Researcher: The target is Replication factor A protein 3 from Amanita: MSTEPQHISPRVNSALFPKYQNKIVRLTCKVLAVHGDRATVLASDGGELHVQMSRDHNMGETPYVELIGTVLDPTTLKLLTCLDMKELDMTVVDQAINLMHDPRFAGRFWGAS

The starting binder is a nanobody: QVQLVESGGGLVQAGGSLRLSCAASGFTVSEIPIAWYRQAPGKEREWVAAIFPVTGSTKYADSVKGRFTISRDNAKNTVYLQMNSLKPEDTAVYYCYVNDGGKYWGQGTQVTVSA

Folding the sequences together gives this model.
């Protein structure tokens, strides 16, 4: 039996998008703008990202959200789910994300990556 | 209908510069992210740079940071890639790209950097 952890969607910042093309990820971000079925967000590292979503979305109720979606390319996420966040320190969030993707620790927290 | 046409490729010596152009039609270059990719012989297509519509911010692959600059001219509906300090490793076909409910690519423009 494989000892690899079960697949869970990894948390990423904007700099990691090139590594995760066509993968489902979790993105902690600040909502900058919502226009119809599109949104602009800032990831924990301050990088801008574009979000494509359905008309039936709940984005924009709080300024901080966690998005679950598919990375379409290094700039764009296809939204699956938006989860409201209450209190966030994006510096701490980004530090945690970078730790999670550090090669010395990546297998211990998230499984293979 | 989305169309992208690249131009400006050519042969250049290492250390030289080139500016690529991506003329867009069927959308406005200030409405969606626009990116450059490249594909070297025998390698998979890789992302190079992007420019974002809302803030005008830019994002670069680590291999080109500090040497390449993406910009846009909204009046001409055109995106540029200024490539400085070129290396033989930059030799590739360069493609302009958008995702607008689907993936759209230009035909590509060849950049060859000789030693």
């Amino acid at each position: 039996m494989s000892t690899e952890p079960q697949h869970i969607s990894p948390r990423v910042n904007s700099a990691l998008f090139p590594k995760y093309q066509n993968k489902i990820v979790r993105l902690t971000c600040k909502v900058l703008a919502v226009h119809g079925d599109r949104a602009t967000v800032l990831a924990s590292d301050g990088g801008e990202l574009h979000v494509q979503m359905s008309r039936d979305h709940n984005m924009g109720e709080t300024p901080y959200v966690e998005l679950i979606g598919t990375v379409l390319d290094p700039t764009t996420l296809k939204l699956l789910t938006c989860l409201d966040m209450k209190e966030l320190d994006m510096t701490v969030v980004d530090q945690a994300i970078n730790l999670m993707h550090d090669p010395r620790f990546a297998g211990r927290f998230w499984g293979a990556s | 209908q989305v169309q992208l046409v690249e131009s400006g490729g050519g042969l250049v010596q290492a250390g030289g510069s080139l500016r690529l152009s991506c003329a867009a039609s069927g959308f406005t270059v200030s409405e969606i992210p626009i990116a450059w990719y490249r594909q070297a012989p025998g390698k998979e297509r890789e992302w190079v740079a992007a420019i974002f519509p809302v803030t005008g911010s830019t994002k670069y692959a680590d291999s080109v940071k500090g040497r390449f600059t993406i910009s846009r001219d909204n009046a001409k509906n055109t995106v540029y890639l200024q490539m400085n300090s070129l290396k033989p490793e930059d030799t590739a076909v360069y493609y302009c790209y958008v995702n607008d409910g689907g993936k759209y690519w230009g035909q590509g423009t060849q950049v060859t950097v000789s030693a």

Where does it sit?

Modeller: Against target strands carrying R38, T40, E48, L49, H50, Q52 and D73, and a loop carrying P74 and T75. Numbering runs sequentially along each chain, without an antibody scheme. All structures and outcomes here are computed predictions, unverified by measurement.

Researcher: Take P to Q at position 33 in the nanobody's CDR1, with S to N at 57 in CDR2. The proline rests on target H50 and T75, and the serine hydrogen-bonds to target E48. Is predicted binding tighter or looser?

Modeller: Far looser, so the start remains the working design. No reliable pose emerges to explain it, though both larger side chains may fit poorly.

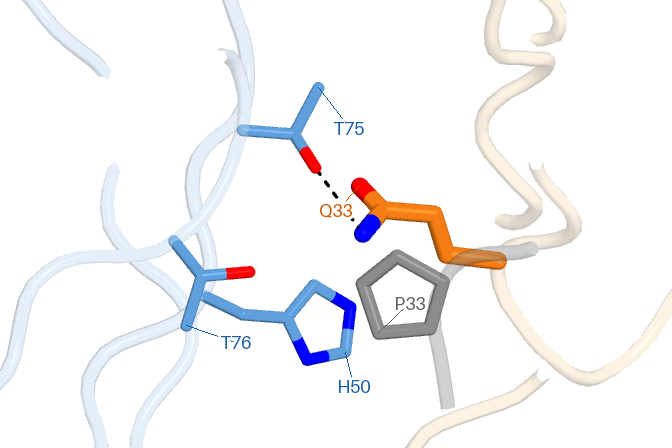
P to Q at position 33 beside target H50, T75 and T76, with the old side chain gray, the new one orange and target residues blue. Dashes in these pictures mark polar contacts in a single prediction; the text follows the consensus of the predictions, so the two can differ.

Researcher: Consider V to T at position 54, T to G at 55 and K to H at 103. The valine touches target T40, the threonine hydrogen-bonds to target E48, and the lysine grazes target L72. Bad news for binding?

Modeller: Yes, predicted binding suffers badly, and the placement is uncertain. Glycine has no hydroxyl to offer target E48, which may contribute.

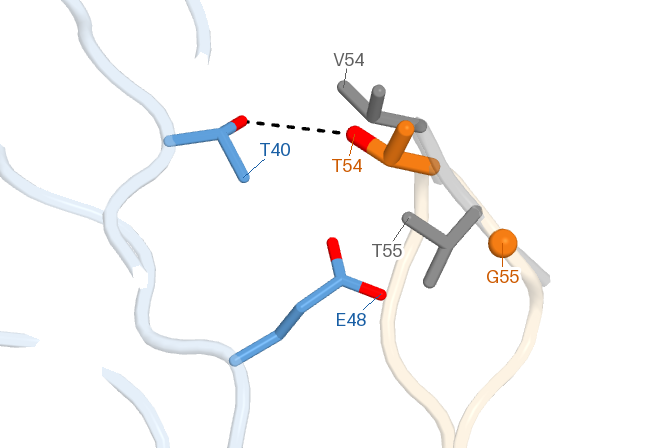
V to T at position 54 and T to G at 55, near target T40 and E48.

Researcher: What about F to G at position 52, S to G at 57 and Y to R at 97? The phenylalanine lies against target E48, L49 and T75, while the serine and the CDR3 tyrosine hydrogen-bond to target E48 and D73, respectively. Is affinity lost?

Modeller: Yes, predicted affinity falls, and the pose is unresolved. Removing two rings and the serine hydroxyl plausibly costs both packing and hydrogen bonds.

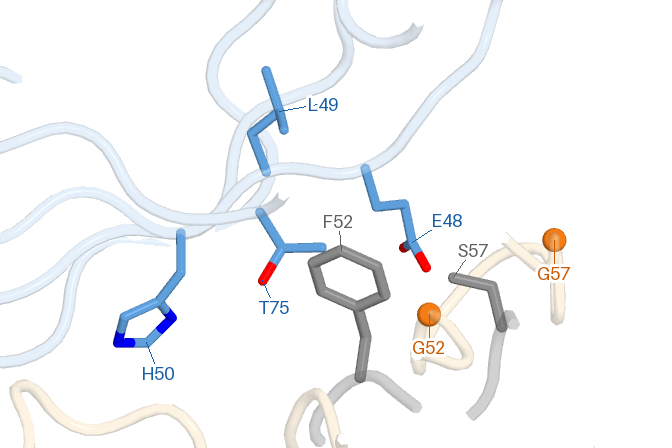
F to G at position 52 and S to G at 57, near target E48, L49, H50 and T75.

Researcher: Is F to D at position 52, with S to T at 57, likely to be harmful? Both original residues contact target E48.

Modeller: Yes, it is predicted to be very harmful. There is no dependable pose, but aspartate would put a negative charge near that glutamate, so repulsion is plausible.

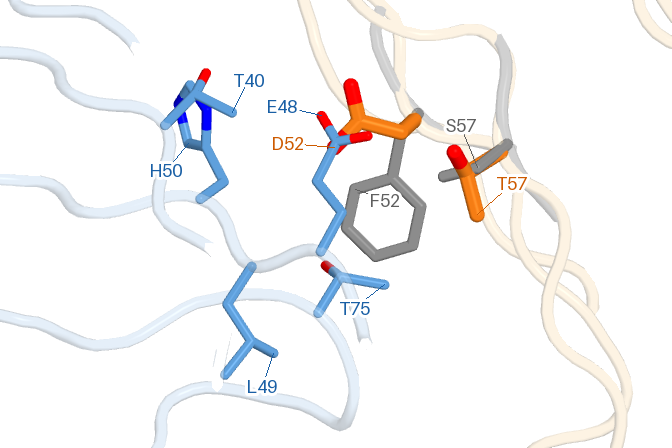
F to D at position 52 and S to T at 57, overlaid on the earlier design's pose near target E48, L49 and T75.

Researcher: Take P to S at position 33, P to F at 53 and Y to F at 97. Binder P33 meets target H50 and T75, binder P53 brushes target E48, and the tyrosine bonds to target D73. Tighter or looser?

Modeller: Much looser in the prediction, with no clear placement. Losing proline rigidity or the tyrosine hydroxyl could matter, but the effects cannot be separated.

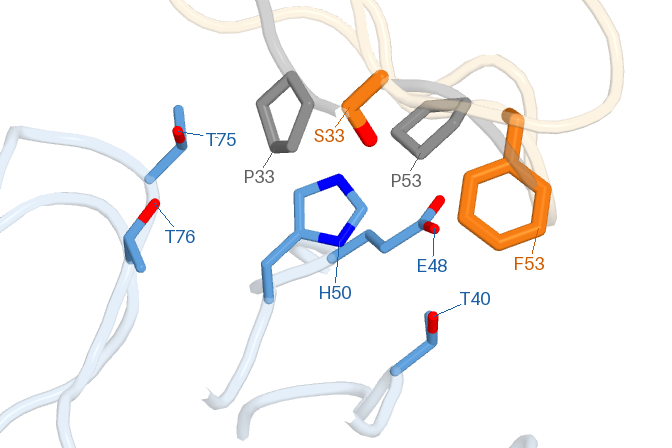
P to S at position 33 and P to F at 53, near target E48, H50 and T75.

Researcher: Now P to I at position 53 and G to F at 101. The proline only skims target E48, as the glycine does target R38 and Q52. Is that bad news?

Modeller: No, predicted binding rises, and this becomes the working design. Binder I53 makes a backbone hydrogen bond to target E48, and binder F101 lies against target D37, R38 and Q52. Aromatic faces suit arginine and amide groups, so the ring may add useful packing, though either substitution could supply the gain.

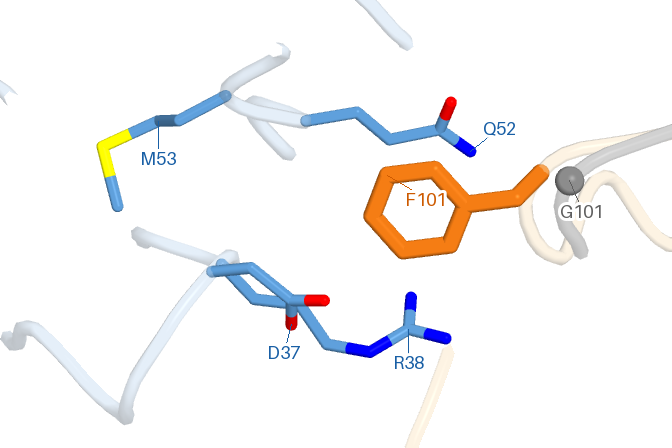
G to F at position 101, beside target D37, R38 and Q52.

Researcher: From there, take F to R at position 52, G to M at 56 and F to Y at 101. The first ring covers target E48, L49 and T75, the glycine grazes target E48, and the other ring has those new contacts. Does affinity drop?

Modeller: Yes, predicted affinity drops sharply, without a trustworthy pose. Arginine may replace the ring's packing poorly, but the other substitutions could also hurt.

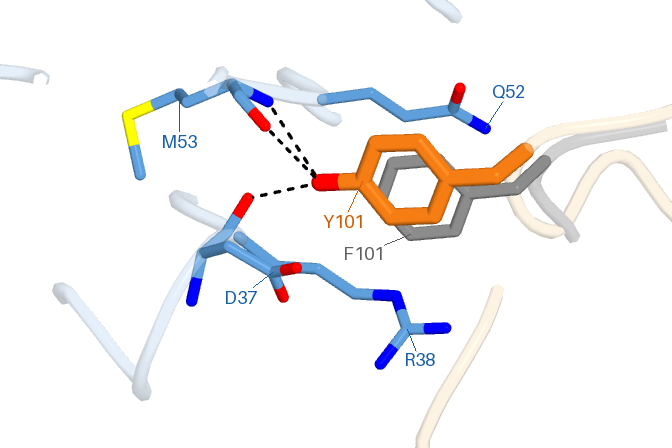
F to Y at position 101, beside target D37, R38 and Q52.

Researcher: Consider A to T at position 50, Y to H at 97 and N to Y at 99. The alanine brushes target T75, while the tyrosine and asparagine hydrogen-bond to target D73 and Q52, respectively. Likely harmful?

Modeller: Yes, severely so in the prediction. The geometry is uncertain, but changing the reach of two hydrogen-bonding side chains may leave their partners unsatisfied.

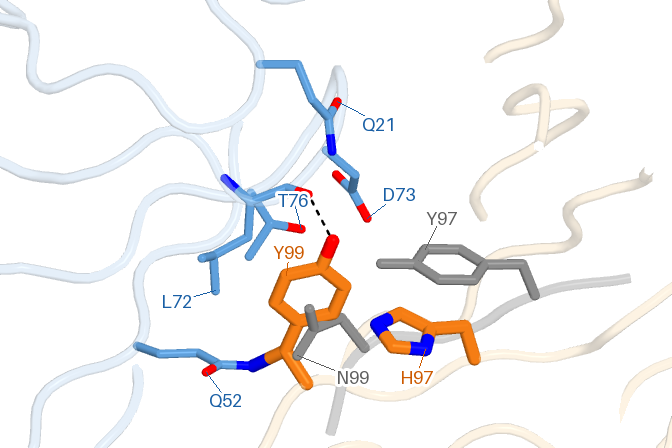
N to Y at position 99 and Y to H at 97, near target Q52, L72 and D73.

Researcher: What about I to L at position 32, I back to P at 53 and V to Y at 54? Binder I32 skims target R38 and H50. The other two bond to target E48 through their backbones, and the valine also touches target T40. Tighter or looser?

Modeller: Tighter, as modelled, and all three carry forward. Binder L32 settles against target R38, and binder Y54 against target L32 and T40. The restored proline loses its backbone bond, and binder T55 stops packing against target E48. The added hydrophobic contact may outweigh those losses.

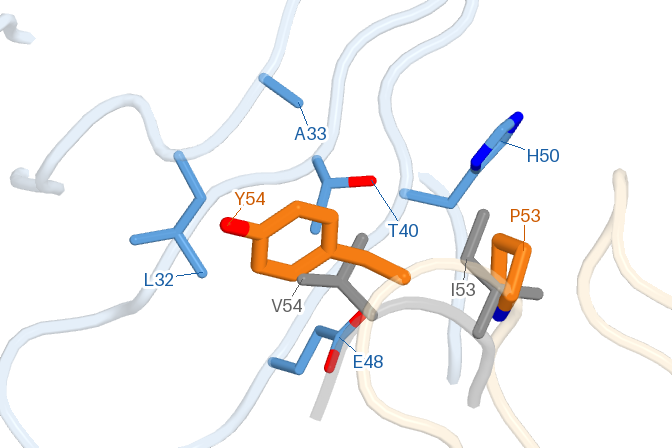
V to Y at position 54 and I to P at 53, near target L32, T40 and E48.

Researcher: Is L to W at position 32, with F to L at 101, bad news? Both current residues touch target R38, and the ring also meets target D37 and Q52.

Modeller: Yes, computed binding suffers greatly. Tryptophan still reaches target R38, but binder L101 makes no lasting contact, and binder D100 loses its salt bridge to that arginine. Leucine may be a poor substitute for a flat ring, or tryptophan may disturb the patch.

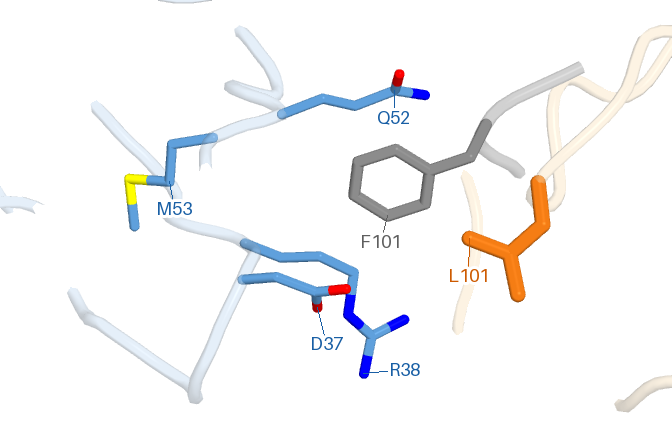
F to L at position 101, beside target D37, R38 and Q52.

Researcher: Take P to S at position 33 and F to G at 101, replacing residues that contact target H50 and the target R38 patch, respectively. Does this variant lose affinity?

Modeller: Yes, a large loss is predicted, with no settled pose. Both substitutions remove packing surface and may make the loops more flexible.

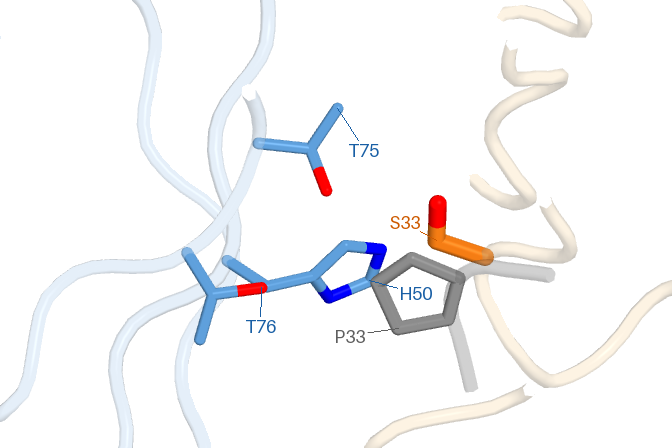
P to S at position 33, beside target H50, T75 and T76.

Researcher: Now Y to W at position 54 and N to R at 99. The tyrosine rests on target L32 and T40, and the asparagine bonds to target Q52 through backbone and side chain. Is harm likely?

Modeller: Yes, considerable harm is expected. Tryptophan lies against target H35 and H50, while arginine touches target L72 and forms a salt bridge with target D73. Binder F52 and T55 gain packing too. Apparently these contacts cannot make up for those surrendered, perhaps especially at target Q52.

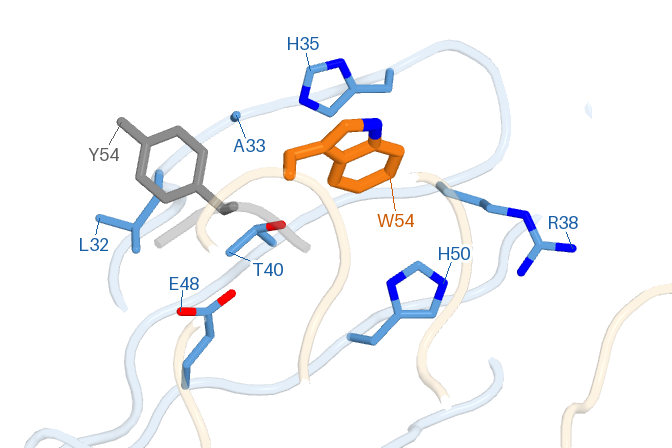
Y to W at position 54, near target L32, H35, T40 and H50.

Researcher: Consider F to Y at position 52 and Y to P at 97. The phenylalanine sits on target E48, L49 and T75, and the tyrosine bonds to target D73. Tighter or looser?

Modeller: Far looser by prediction, and the nanobody cannot be placed reliably. Proline could distort the base of CDR3, and the hydroxyl added at binder position 52 may not fit.

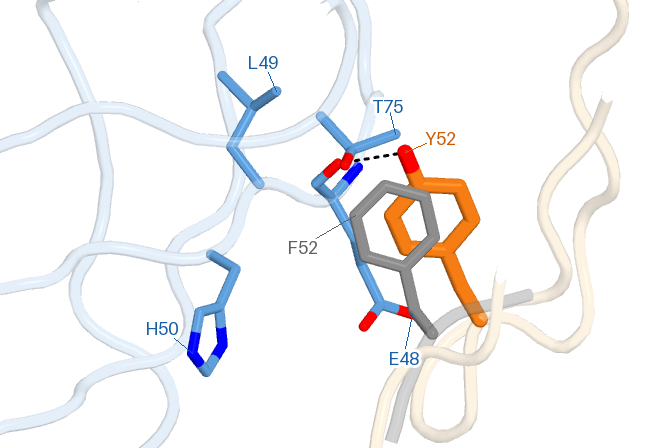
F to Y at position 52, beside target E48, L49 and T75.

Researcher: What about T to S at position 28 and T to R at 55? The first threonine has no consistent target contact, and the second hydrogen-bonds to target E48. Bad news?

Modeller: No, predicted binding improves, and both join the working design. Binder R55 forms a salt bridge with target E48, while binder S28 still makes no stable contact. Charge pairing is the likelier explanation, although the substitutions come together.

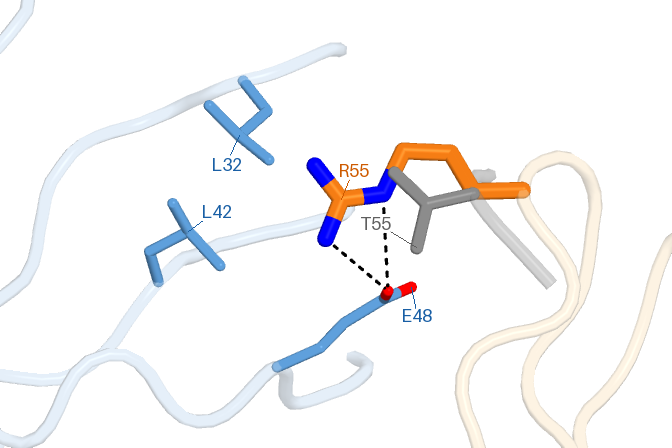
T to R at position 55, near target L32, L42 and E48.

Researcher: Take L to T at position 32 and F to T at 52. The leucine leans on target R38, and the ring on target E48, L49 and T75. Is affinity lost?

Modeller: Yes, modelled affinity falls steeply. Binder T32 only grazes target R38. Binder T52 hydrogen-bonds to target E48 but misses target L49 and T75, and binder R55 loses its salt bridge. Binder Y54, which in the working design now rests on target H35, shifts to target L32, A33 and T40. Small polar residues seem unable to replace the lost packing.

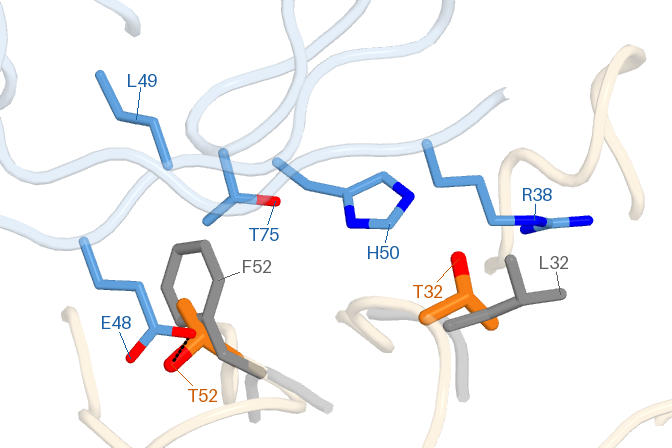
F to T at position 52 and L to T at 32, near target R38, E48, L49 and T75.

Researcher: Is P to H at position 33, with A to S at 50, likely to hurt? The proline contacts target H50, and the alanine lightly touches target T75.

Modeller: Yes, it is predicted to hurt badly. No convincing pose shows why, though histidine may be too bulky there.

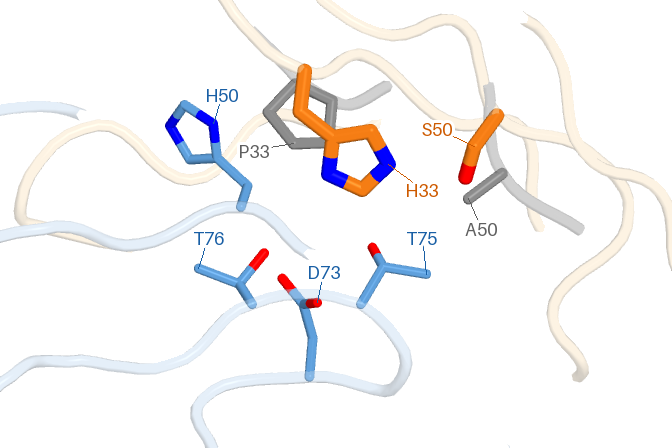
P to H at position 33 and A to S at 50, near target H50, D73 and T75.

Researcher: Consider Y to N at position 54, S to I at 57 and D to E at 100. The tyrosine meets target H35, the serine bonds to target E48, and the aspartate pairs with target R38. Tighter or looser?

Modeller: Much looser, as computed, with the placement in doubt. Losing the ring and the serine hydroxyl could both contribute, and glutamate keeps the charge but changes its reach.

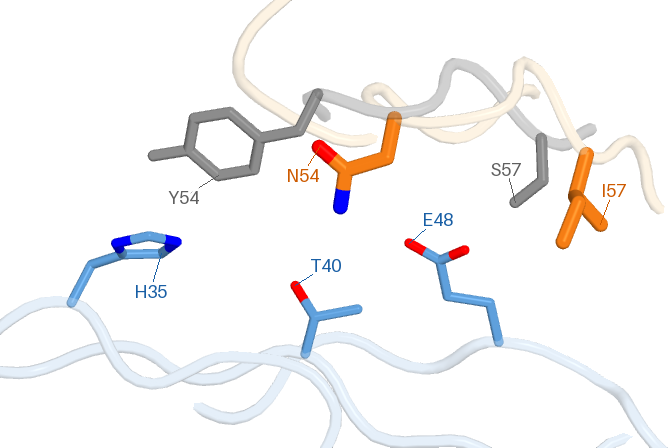
Y to N at position 54 and S to I at 57, near target H35, T40 and E48.

Researcher: Which design comes out best overall?

Modeller: The working design carrying S28, L32, Y54, R55 and F101: QVQLVESGGGLVQAGGSLRLSCAASGFSVSELPIAWYRQAPGKEREWVAAIFPYRGSTKYADSVKGRFTISRDNAKNTVYLQMNSLKPEDTAVYYCYVNDFGKYWGQGTQVTVSA

It is predicted to bind far better than the start, with moderate confidence in its interface.

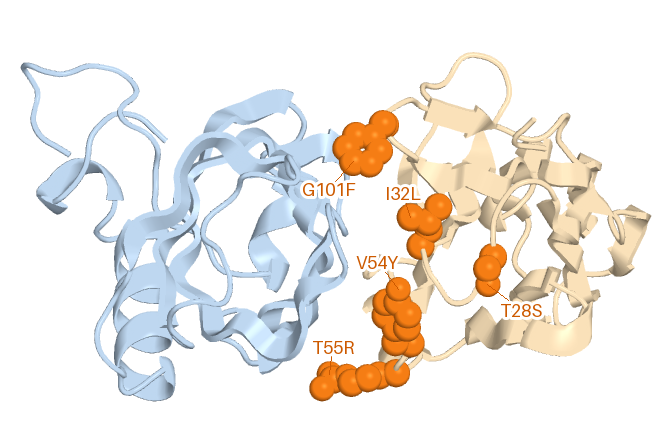
The whole final complex, with the target pale blue, the binder pale orange and side chains that differ from the start as orange spheres.

Researcher: So what does this target want from a binder?

Modeller: Around target E48, the predictions favor a binder with phenylalanine at 52, a positive charge at 55 and a small hydroxyl side chain at 57, plus tyrosine at 54 reaching toward target H35. Around target R38, they favor leucine at 32, aspartate at 100 and phenylalanine at 101.

They also favor keeping binder P33 against target H50, binder Y97 against target D73, and binder N99 bonded to target Q52. The nanobody's framework residues W47 and K59 contact target P74, though no variant probes them.

The predictions disfavor replacing binder P33, F52, S57, Y97 or F101, or trading the target Q52 bonds for contacts elsewhere. Every variant combines substitutions, so each preference for a single position remains an inference.